The target was the AraC family ligand binding domain-containing protein from Edwardsiella tarda.

Target sequence: MEHPLIAPHIAASRYGAIVIARTIEPTGRLAQKHSHSRGQLVCTFNGVMIIQLAEGAWLLLPRYLLWLPPHHPHCLQSPAQPATGIALYIRPRACIRLPRQPCILPLSSLLQVALQRALT

Starting minibinder sequence: MSKKEEIEELLELLLKEKSSINSINYYIVFIIVADMLKKEEKKEKGGSEEKFSFIIKKIIDIV

Predicted complex (target, then binder):
Amino acid sequence: MEHPLIAPHIAASRYGAIVIARTIEPTGRLAQKHSHSRGQLVCTFNGVMIIQLAEGAWLLLPRYLLWLPPHHPHCLQSPAQPATGIALYIRPRACIRLPRQPCILPLSSLLQVALQRALT
Amino acid sequence: MSKKEEIEELLELLLKEKSSINSINYYIVFIIVADMLKKEEKKEKGGSEEKFSFIIKKIIDIV
Repeated sequence: MEHPLIAPHIAASRYGAIVIARTIEPTGRLAQKHSHSRGQLVCTFNGVMIIQLAEGAWLLLPRYLLWLPPHHPHCLQSPAQPATGIALYIRPRACIRLPRQPCILPLSSLLQVALQRALT
Repeated sequence: MSKKEEIEELLELLLKEKSSINSINYYIVFIIVADMLKKEEKKEKGGSEEKFSFIIKKIIDIV
């Protein structure tokens, strides 16, 4: 299940290559795994997120990004404190040159600035 | 700094890092900048700077 704030905008991807939003991941509740056609980039400003994948549970820390390819099932949760961050959803066509498997990578300072500017 | 100036700065930084354009971090910046430029050109009907219009076309051709 997608985060309620994000899911309607993803389904209504009528314009542009990206959809970007600030996110808050509440603690404790494990949502059902879900998937969608857009690729997804997640980063957290504070707090830690657990990502439940078929490959296992992964930990996302501040200053790292999580890449989720199109159609890859996942569930996000925060283990102790609500985590806040940014989610970026990328049209499938623009994901062709991005990895076909989920990964966690350091978040570059340039991408961090670009994300913040795109939100405003 | 104006939104247009913010986008121009990002684009200049992205172009300086051309040798890294294939990295995931930098490719996503490429997509973000393209989307921001497209949105700004629509707001300012008639796209005032041909340089940015050309770059947008190049980015779209790549993706």

Every structure and outcome here came from comparing computed models of the complex, and none was measured.

Trial 1 made the binder swaps K3→T + E6→Q, and the prediction classed the pair as affinity-reducing. In the binder's first helix, K3 had hydrogen-bonded to the target's T120 and the backbone of its R117. The shorter threonine held neither bond. Q6 still lay against R117 but lacked the backbone hydrogen bond E6 had made, and the binder's M36 came away from the target's R117 and A118. This edge of the interface seemed to have loosened, though the trial could not apportion the loss between the swaps. The starting design remained the running best.

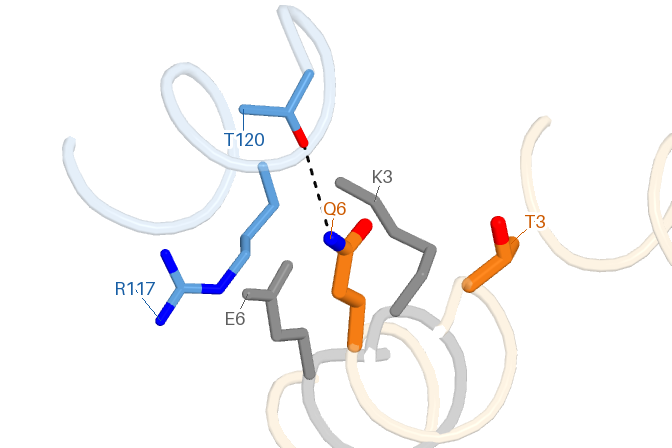
K3→T + E6→Q beside target residues R117 and T120, with old side chains in gray, new ones in orange and the target's residues in blue. Throughout, dashed lines are the polar contacts of just the one model drawn; some don't hold up in repeat predictions, and the text doesn't count them.

Trial 2 modeled L10→Y, which appeared to impair binding severely. The binder's L10, also in the first helix, had rested against the target's V113, A114 and R117. The variant could not be placed on the target with confidence, so there were no new contacts to read. A rigid ring with a polar tip may have been a poor fit for a spot that suited leucine, and the swap was dropped.

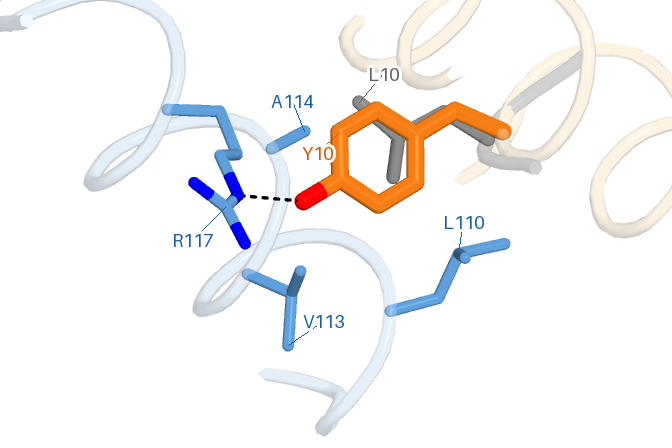
L10→Y with target residues L110, V113, A114 and R117.

In trial 3, the N22→D variant was compared with the running best, and its predicted binding was judged better. N22, in the loop before the binder's second helix, had made no lasting contact with the target, and D22 only grazed the target's L105 and P106. So light a touch did not explain the gain. Aspartate just ahead of a helix can stabilize its first turn, which was one possible reason. This variant became the running best.

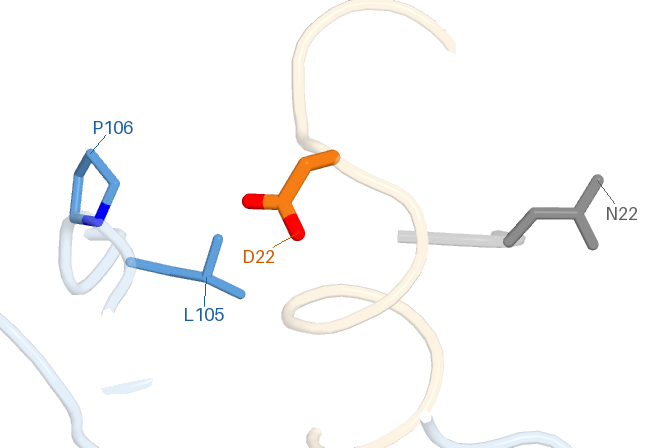
N22→D near target residues L105 and P106, with the old binder laid onto the new pose.

Once E6→Q was introduced alone in trial 4, the modeled binder became neither appreciably tighter nor weaker. Q6 kept both the backbone hydrogen bond and the packing against the target's R117, so a negative charge seemed unnecessary there. The binder's K3 lost its bond to the target's T120 at no evident cost. In hindsight, this pointed to K3→T as the likelier problem in trial 1, although that trial had lacked D22. The running best was unchanged.

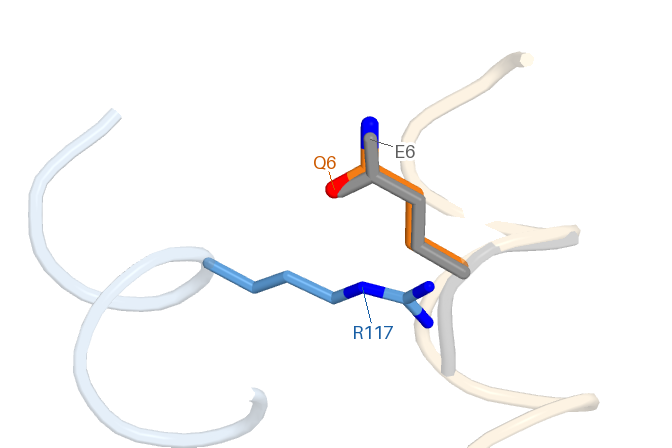
E6→Q beside target residue R117.

Trial 5 combined L10→Y + I24→V + Y27→T, a set predicted to be affinity-reducing. Y10 lay against the target's L110, V113 and A114 and hydrogen-bonded to the L110 backbone, but lacked leucine's contact with R117. In the binder's second helix, V24 kept the contacts with the target's P99 and L105, while T27 retained L98 and gave up R97 and the bond to the A94 backbone.

The binder's E6 gained a salt bridge to the target's R117 but lost its backbone bond there, and K3 lost both its hydrogen bonds. Tyrosine may have disturbed the seating of the first helix, though it was not isolated here. None of these swaps was kept.

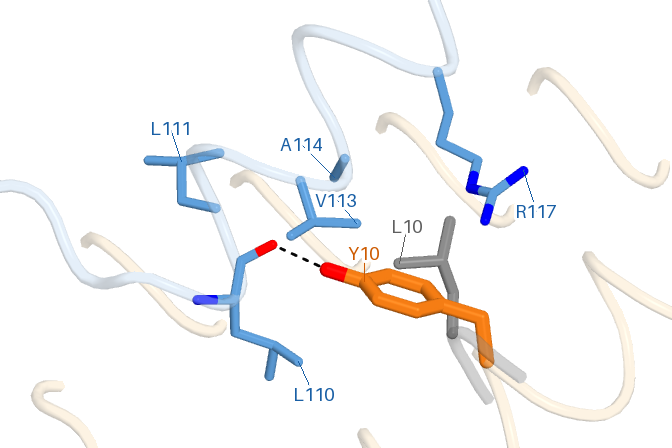
L10→Y among target residues L110, L111, V113, A114 and R117.

The model in trial 6 carried L14→K + I24→L, and binding appeared to suffer badly. The binder's L14 had brushed the target's L110, and I24 had sat against the target's P99 and L105. No reliable arrangement of the complex emerged for the variant. A charge beside a hydrophobic patch could have been responsible, as could the different branching at position 24. Both swaps were set aside.

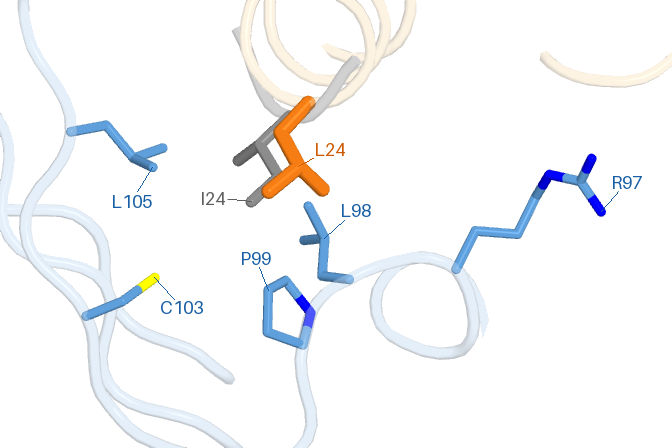
I24→L with target residues R97, L98, P99, C103 and L105.

Trial 7 set I24→V against the running best, and its computed binding was judged about equivalent. Valine, one carbon smaller but branched at the same point as isoleucine, still reached the target's P99 and L105. The binder's Y27 lost its hydrogen bond to the target's A94 backbone without a clear penalty, which suggested that the bond mattered little. The running best kept I24.

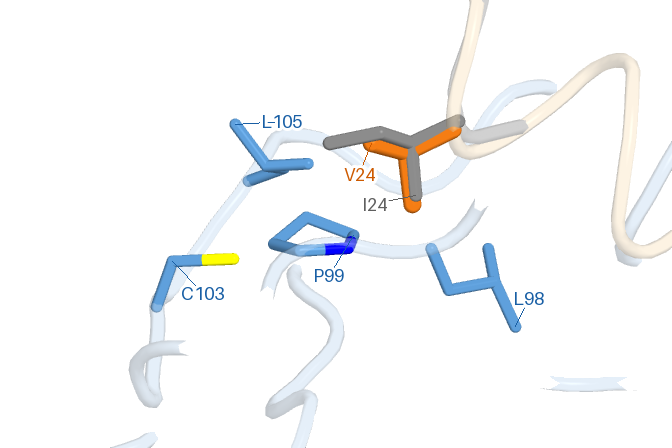
I24→V beside target residues L98, P99, C103 and L105.

With L13→I + L14→V + D35→N in trial 8, the design became a much weaker binder in the prediction. In the first helix, I13 loosened its contact with the target's L110 while V14 settled against that residue. In the second, N35 lay against the target's I18 as aspartate had. The binder's I31 also reached I18 and its I62 made a backbone bond to the target's R93, but its K38 came close to that like-charged arginine.

The binder's K3 lost both hydrogen bonds, and E6 lost its backbone bond to the target's R117. Isoleucine and valine favor helices less than leucine does, so the adjacent pair may have unsettled the first helix, though no single swap could be blamed. The set was discarded.

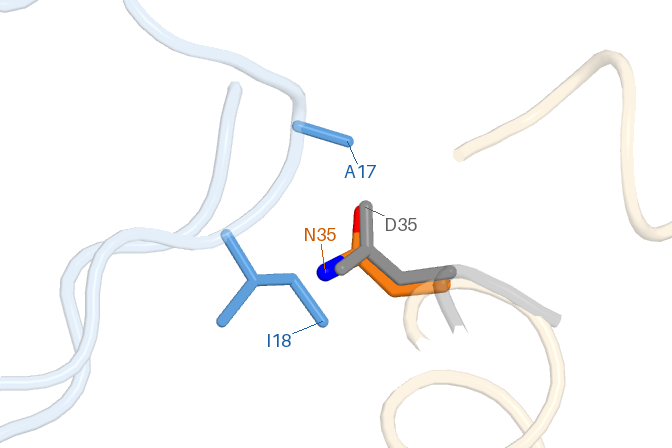
D35→N beside target residues A17 and I18.

Trial 9 brought together E6→Q + I21→L + Y27→T, which the prediction classed as affinity-enhancing. Q6 preserved the contacts with the target's R117, and L21, in the binder's loop, skimmed the target's S108 and L110 just as isoleucine had. T27 kept the target's L98 while giving up R97 and the A94 backbone bond, and the binder's L14 now rested against the target's L110.

E6→Q had been neutral alone, so the gain probably involved the other swaps or their combination. The aromatic ring at position 27 was evidently dispensable in this setting. All three swaps entered the running best.

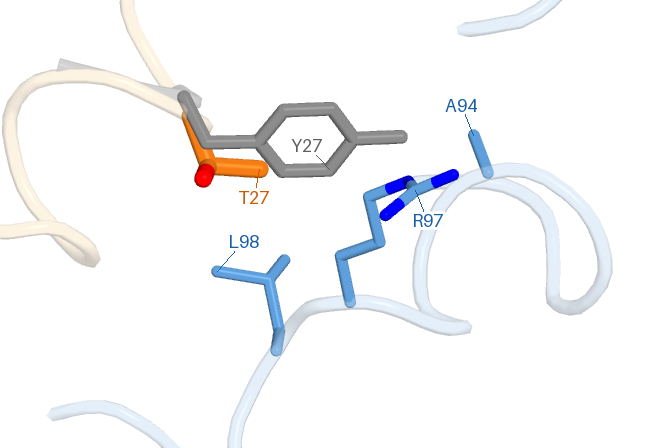
Y27→T with target residues A94, R97 and L98.

Trial 10 modeled S2→T + V63→Q, at the two ends of the binder, and the pair appeared to enhance binding. Neither serine nor threonine at position 2 held a lasting contact. V63 had touched the target's A17 and made a backbone hydrogen bond to its R91, whereas Q63 did neither. The contacts therefore offered no explanation for the gain, although glutamine generally suits an exposed chain end better than valine. Both swaps were carried forward.

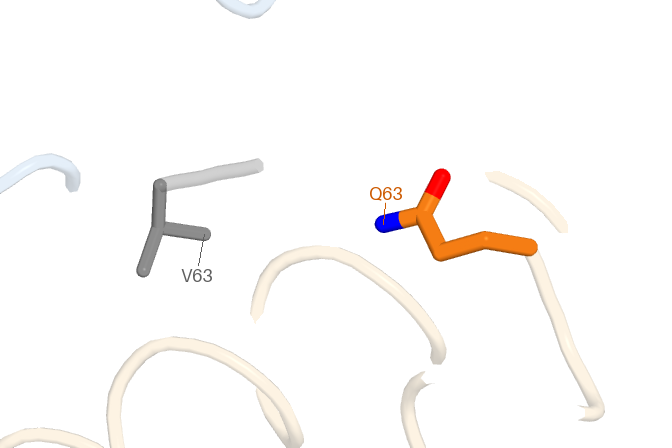
V63→Q, with the old binder laid onto the new pose and no target residue close enough to be drawn.

When the L10→A variant was weighed against the running best in trial 11, its predicted binding was judged far worse. Leucine had packed against the target's A114 and R117, but alanine made no stable contact and the binder shifted on the target. The binder's K3 lost its bonds to the target's R117 and T120, and Q6 lost its backbone bond to R117. Leucine's bulk thus seemed to position the start of the helix for those bonds. L10 was retained.

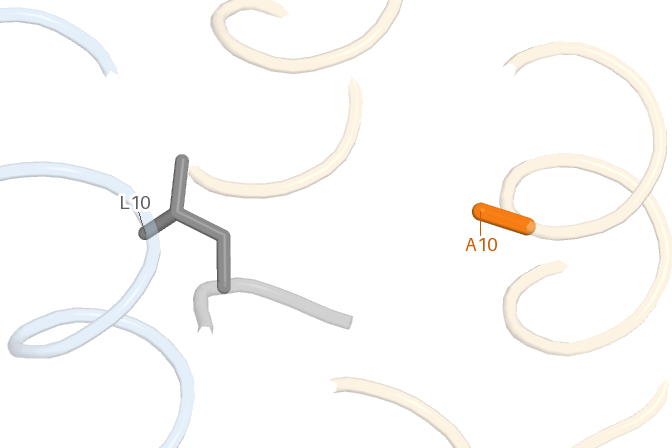
L10→A, with the old binder laid onto the new pose and no target residue near enough to show.

Once L10→Y + I24→V + Y26→I were introduced in trial 12, the binder was predicted to be much weaker. Y10 made no sustained contact in place of leucine's, and the hydrogen bonds from the binder's K3 and Q6 disappeared. V24 still met the target's P99 and L105, and position 26, in the second helix, stayed off the target with either residue. The binder's L21 gained packing against the target's L110. Earlier single swaps made tyrosine the main suspect, and the running best stood.

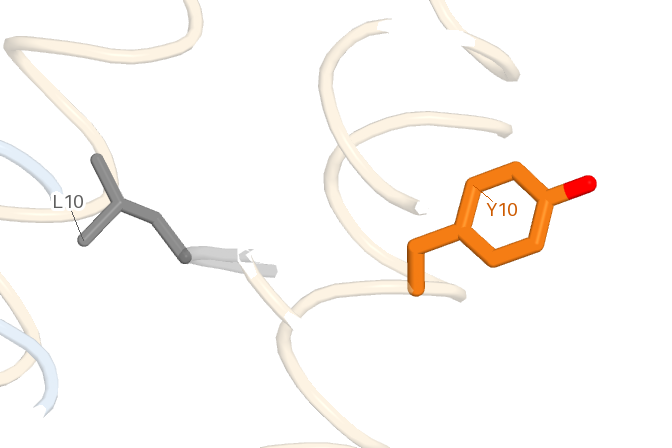
L10→Y, with the old binder laid onto the new pose and no target residue within drawing range.

Trial 13 paired L10→Y + I62→L, and the computed verdict was strongly affinity-reducing. I62, in the binder's third helix, had made no persistent target contact, whereas L10 had lain against the target's A114 and R117. The variant's placement was too uncertain to interpret. The result resembled trial 2 and revealed little about I62→L itself. Neither swap was adopted.

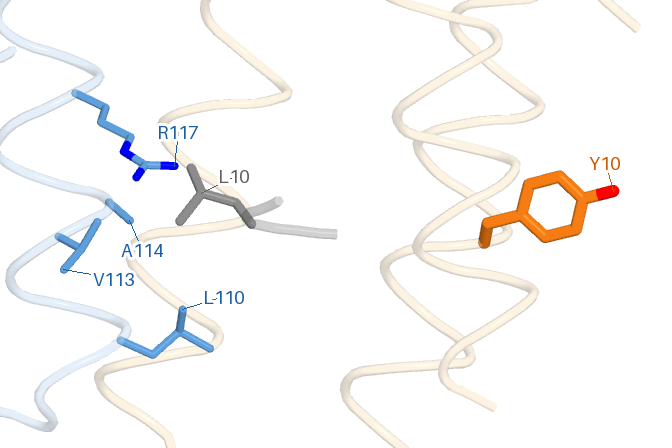
L10→Y with target residues L110, V113, A114 and R117, the variant laid onto the earlier design's pose.

In trial 14 the modeled change was L10→Y + V33→L, and it appeared to impair binding greatly. Position 33, in the binder's second helix, stayed clear of the target before and after. Y10 lay against the target's V113 and R117 and hydrogen-bonded to R117, to which the binder's Q6 also formed a new bond. However, the A114 contact, Q6's backbone bond and both K3 bonds were gone. The added polar contacts apparently could not replace the original fit, and the pair was dropped.

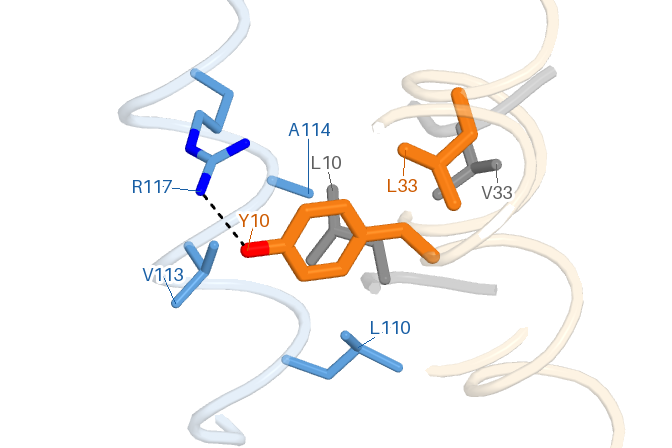
L10→Y + V33→L, shown with target residues L110, V113, A114 and R117.

Trial 15 compared S20→T with the running best, and predicted binding was judged essentially the same. Position 20, at the end of the binder's first helix, did not engage the target with either residue, so the added methyl group presumably had little to act on. Serine stayed.

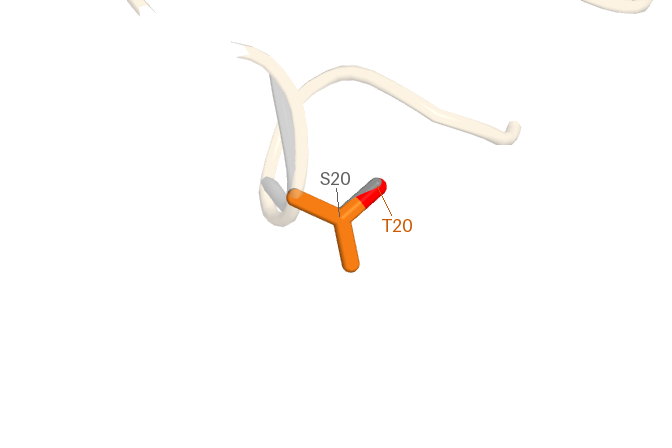
S20→T, with no target residue close enough to be drawn.

With L10→Y alone in trial 16, the running best became a far weaker binder in the model. Leucine's packing against the target's A114 and R117 gave way to a complex with no dependable geometry, as in trial 2. The swaps adopted since then had evidently not made tyrosine acceptable, and it was again left out.

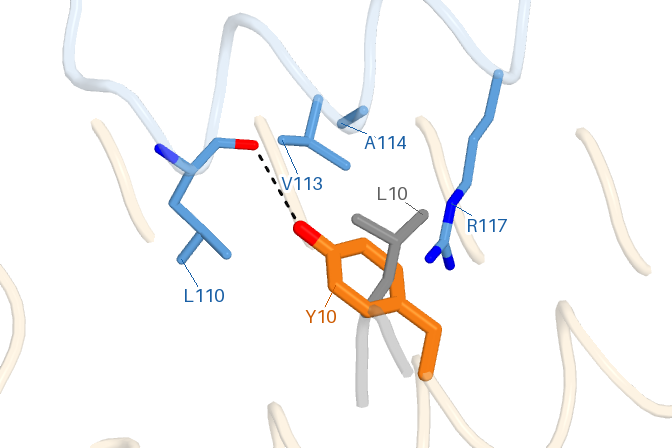
L10→Y shown against target residues L110, V113, A114 and R117.

Trial 17 made L10→Y + S19→D + S20→T, a combination predicted to be sharply affinity-reducing. Positions 19 and 20, late in the binder's first helix, stayed away from the target. Y10 touched the target's V113 and R117 and hydrogen-bonded to R117, but the A114 contact, both K3 bonds and Q6's backbone bond were lost. S20→T had been neutral alone and L10→Y very damaging, so tyrosine was the likely cause. The running best was unchanged.

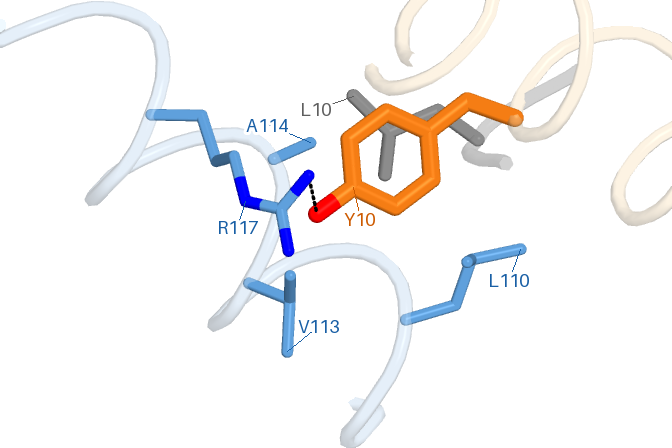
L10→Y next to target residues L110, V113, A114 and R117.

The overall best was the design from trial 10, carrying S2→T + E6→Q + I21→L + N22→D + Y27→T + V63→Q. Its predicted binding was far better than the starting design's, and its interface was modeled with confidence.

Final sequence: MTKKEQIEELLELLLKEKSSLDSINYTIVFIIVADMLKKEEKKEKGGSEEKFSFIIKKIIDIQ

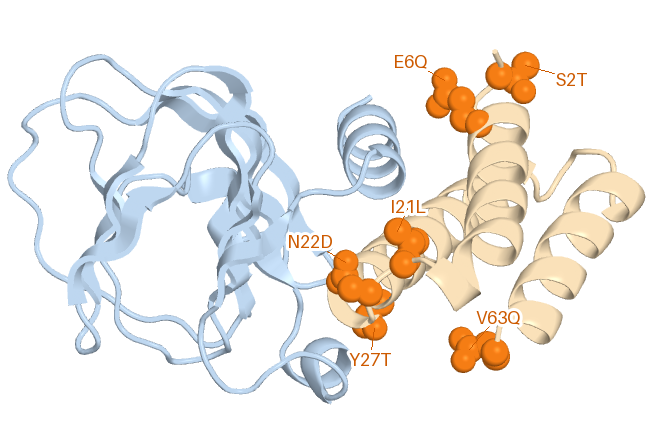
The whole final complex, with the target in pale blue, the binder in pale orange and side chains that differ from the start as orange spheres.

The predictions favored a largely hydrophobic second helix. The binder's I28, V29, I31 and I32 covered the target's L41, L88, I90, A94, L98, L110, L111, A114 and L115, with M36 against R117 and A118 and D35 against I18. The binder's N25 hydrogen-bonded to the target's S108 and the P106 backbone. Apart from D35, these positions were never varied, so their importance was inferred from contacts. Isoleucine or valine served at position 24, against the target's P99 and L105, and threonine sufficed at 27, against L98. Aspartate at 22 was the only swap to improve predicted binding by itself.

In the first helix, the predictions favored leucine at 10 against the target's A114 and R117, and leucines at 13 and 14 beside its L110. Around the target's R117 and T120, they favored a long lysine at binder position 3 and accepted glutamate or glutamine at 6, while the unvaried E9 supplied a salt bridge to R117. The changes to avoid were shrinking L10 to alanine or enlarging it to tyrosine and, less certainly, shortening K3 or replacing L13 and L14. Every weaker variant with an interpretable structure had lost the bonds that positions 3 and 6 made with the target's R117 through backbone atoms, so the predictions favored keeping that end of the helix seated over adding contacts nearby.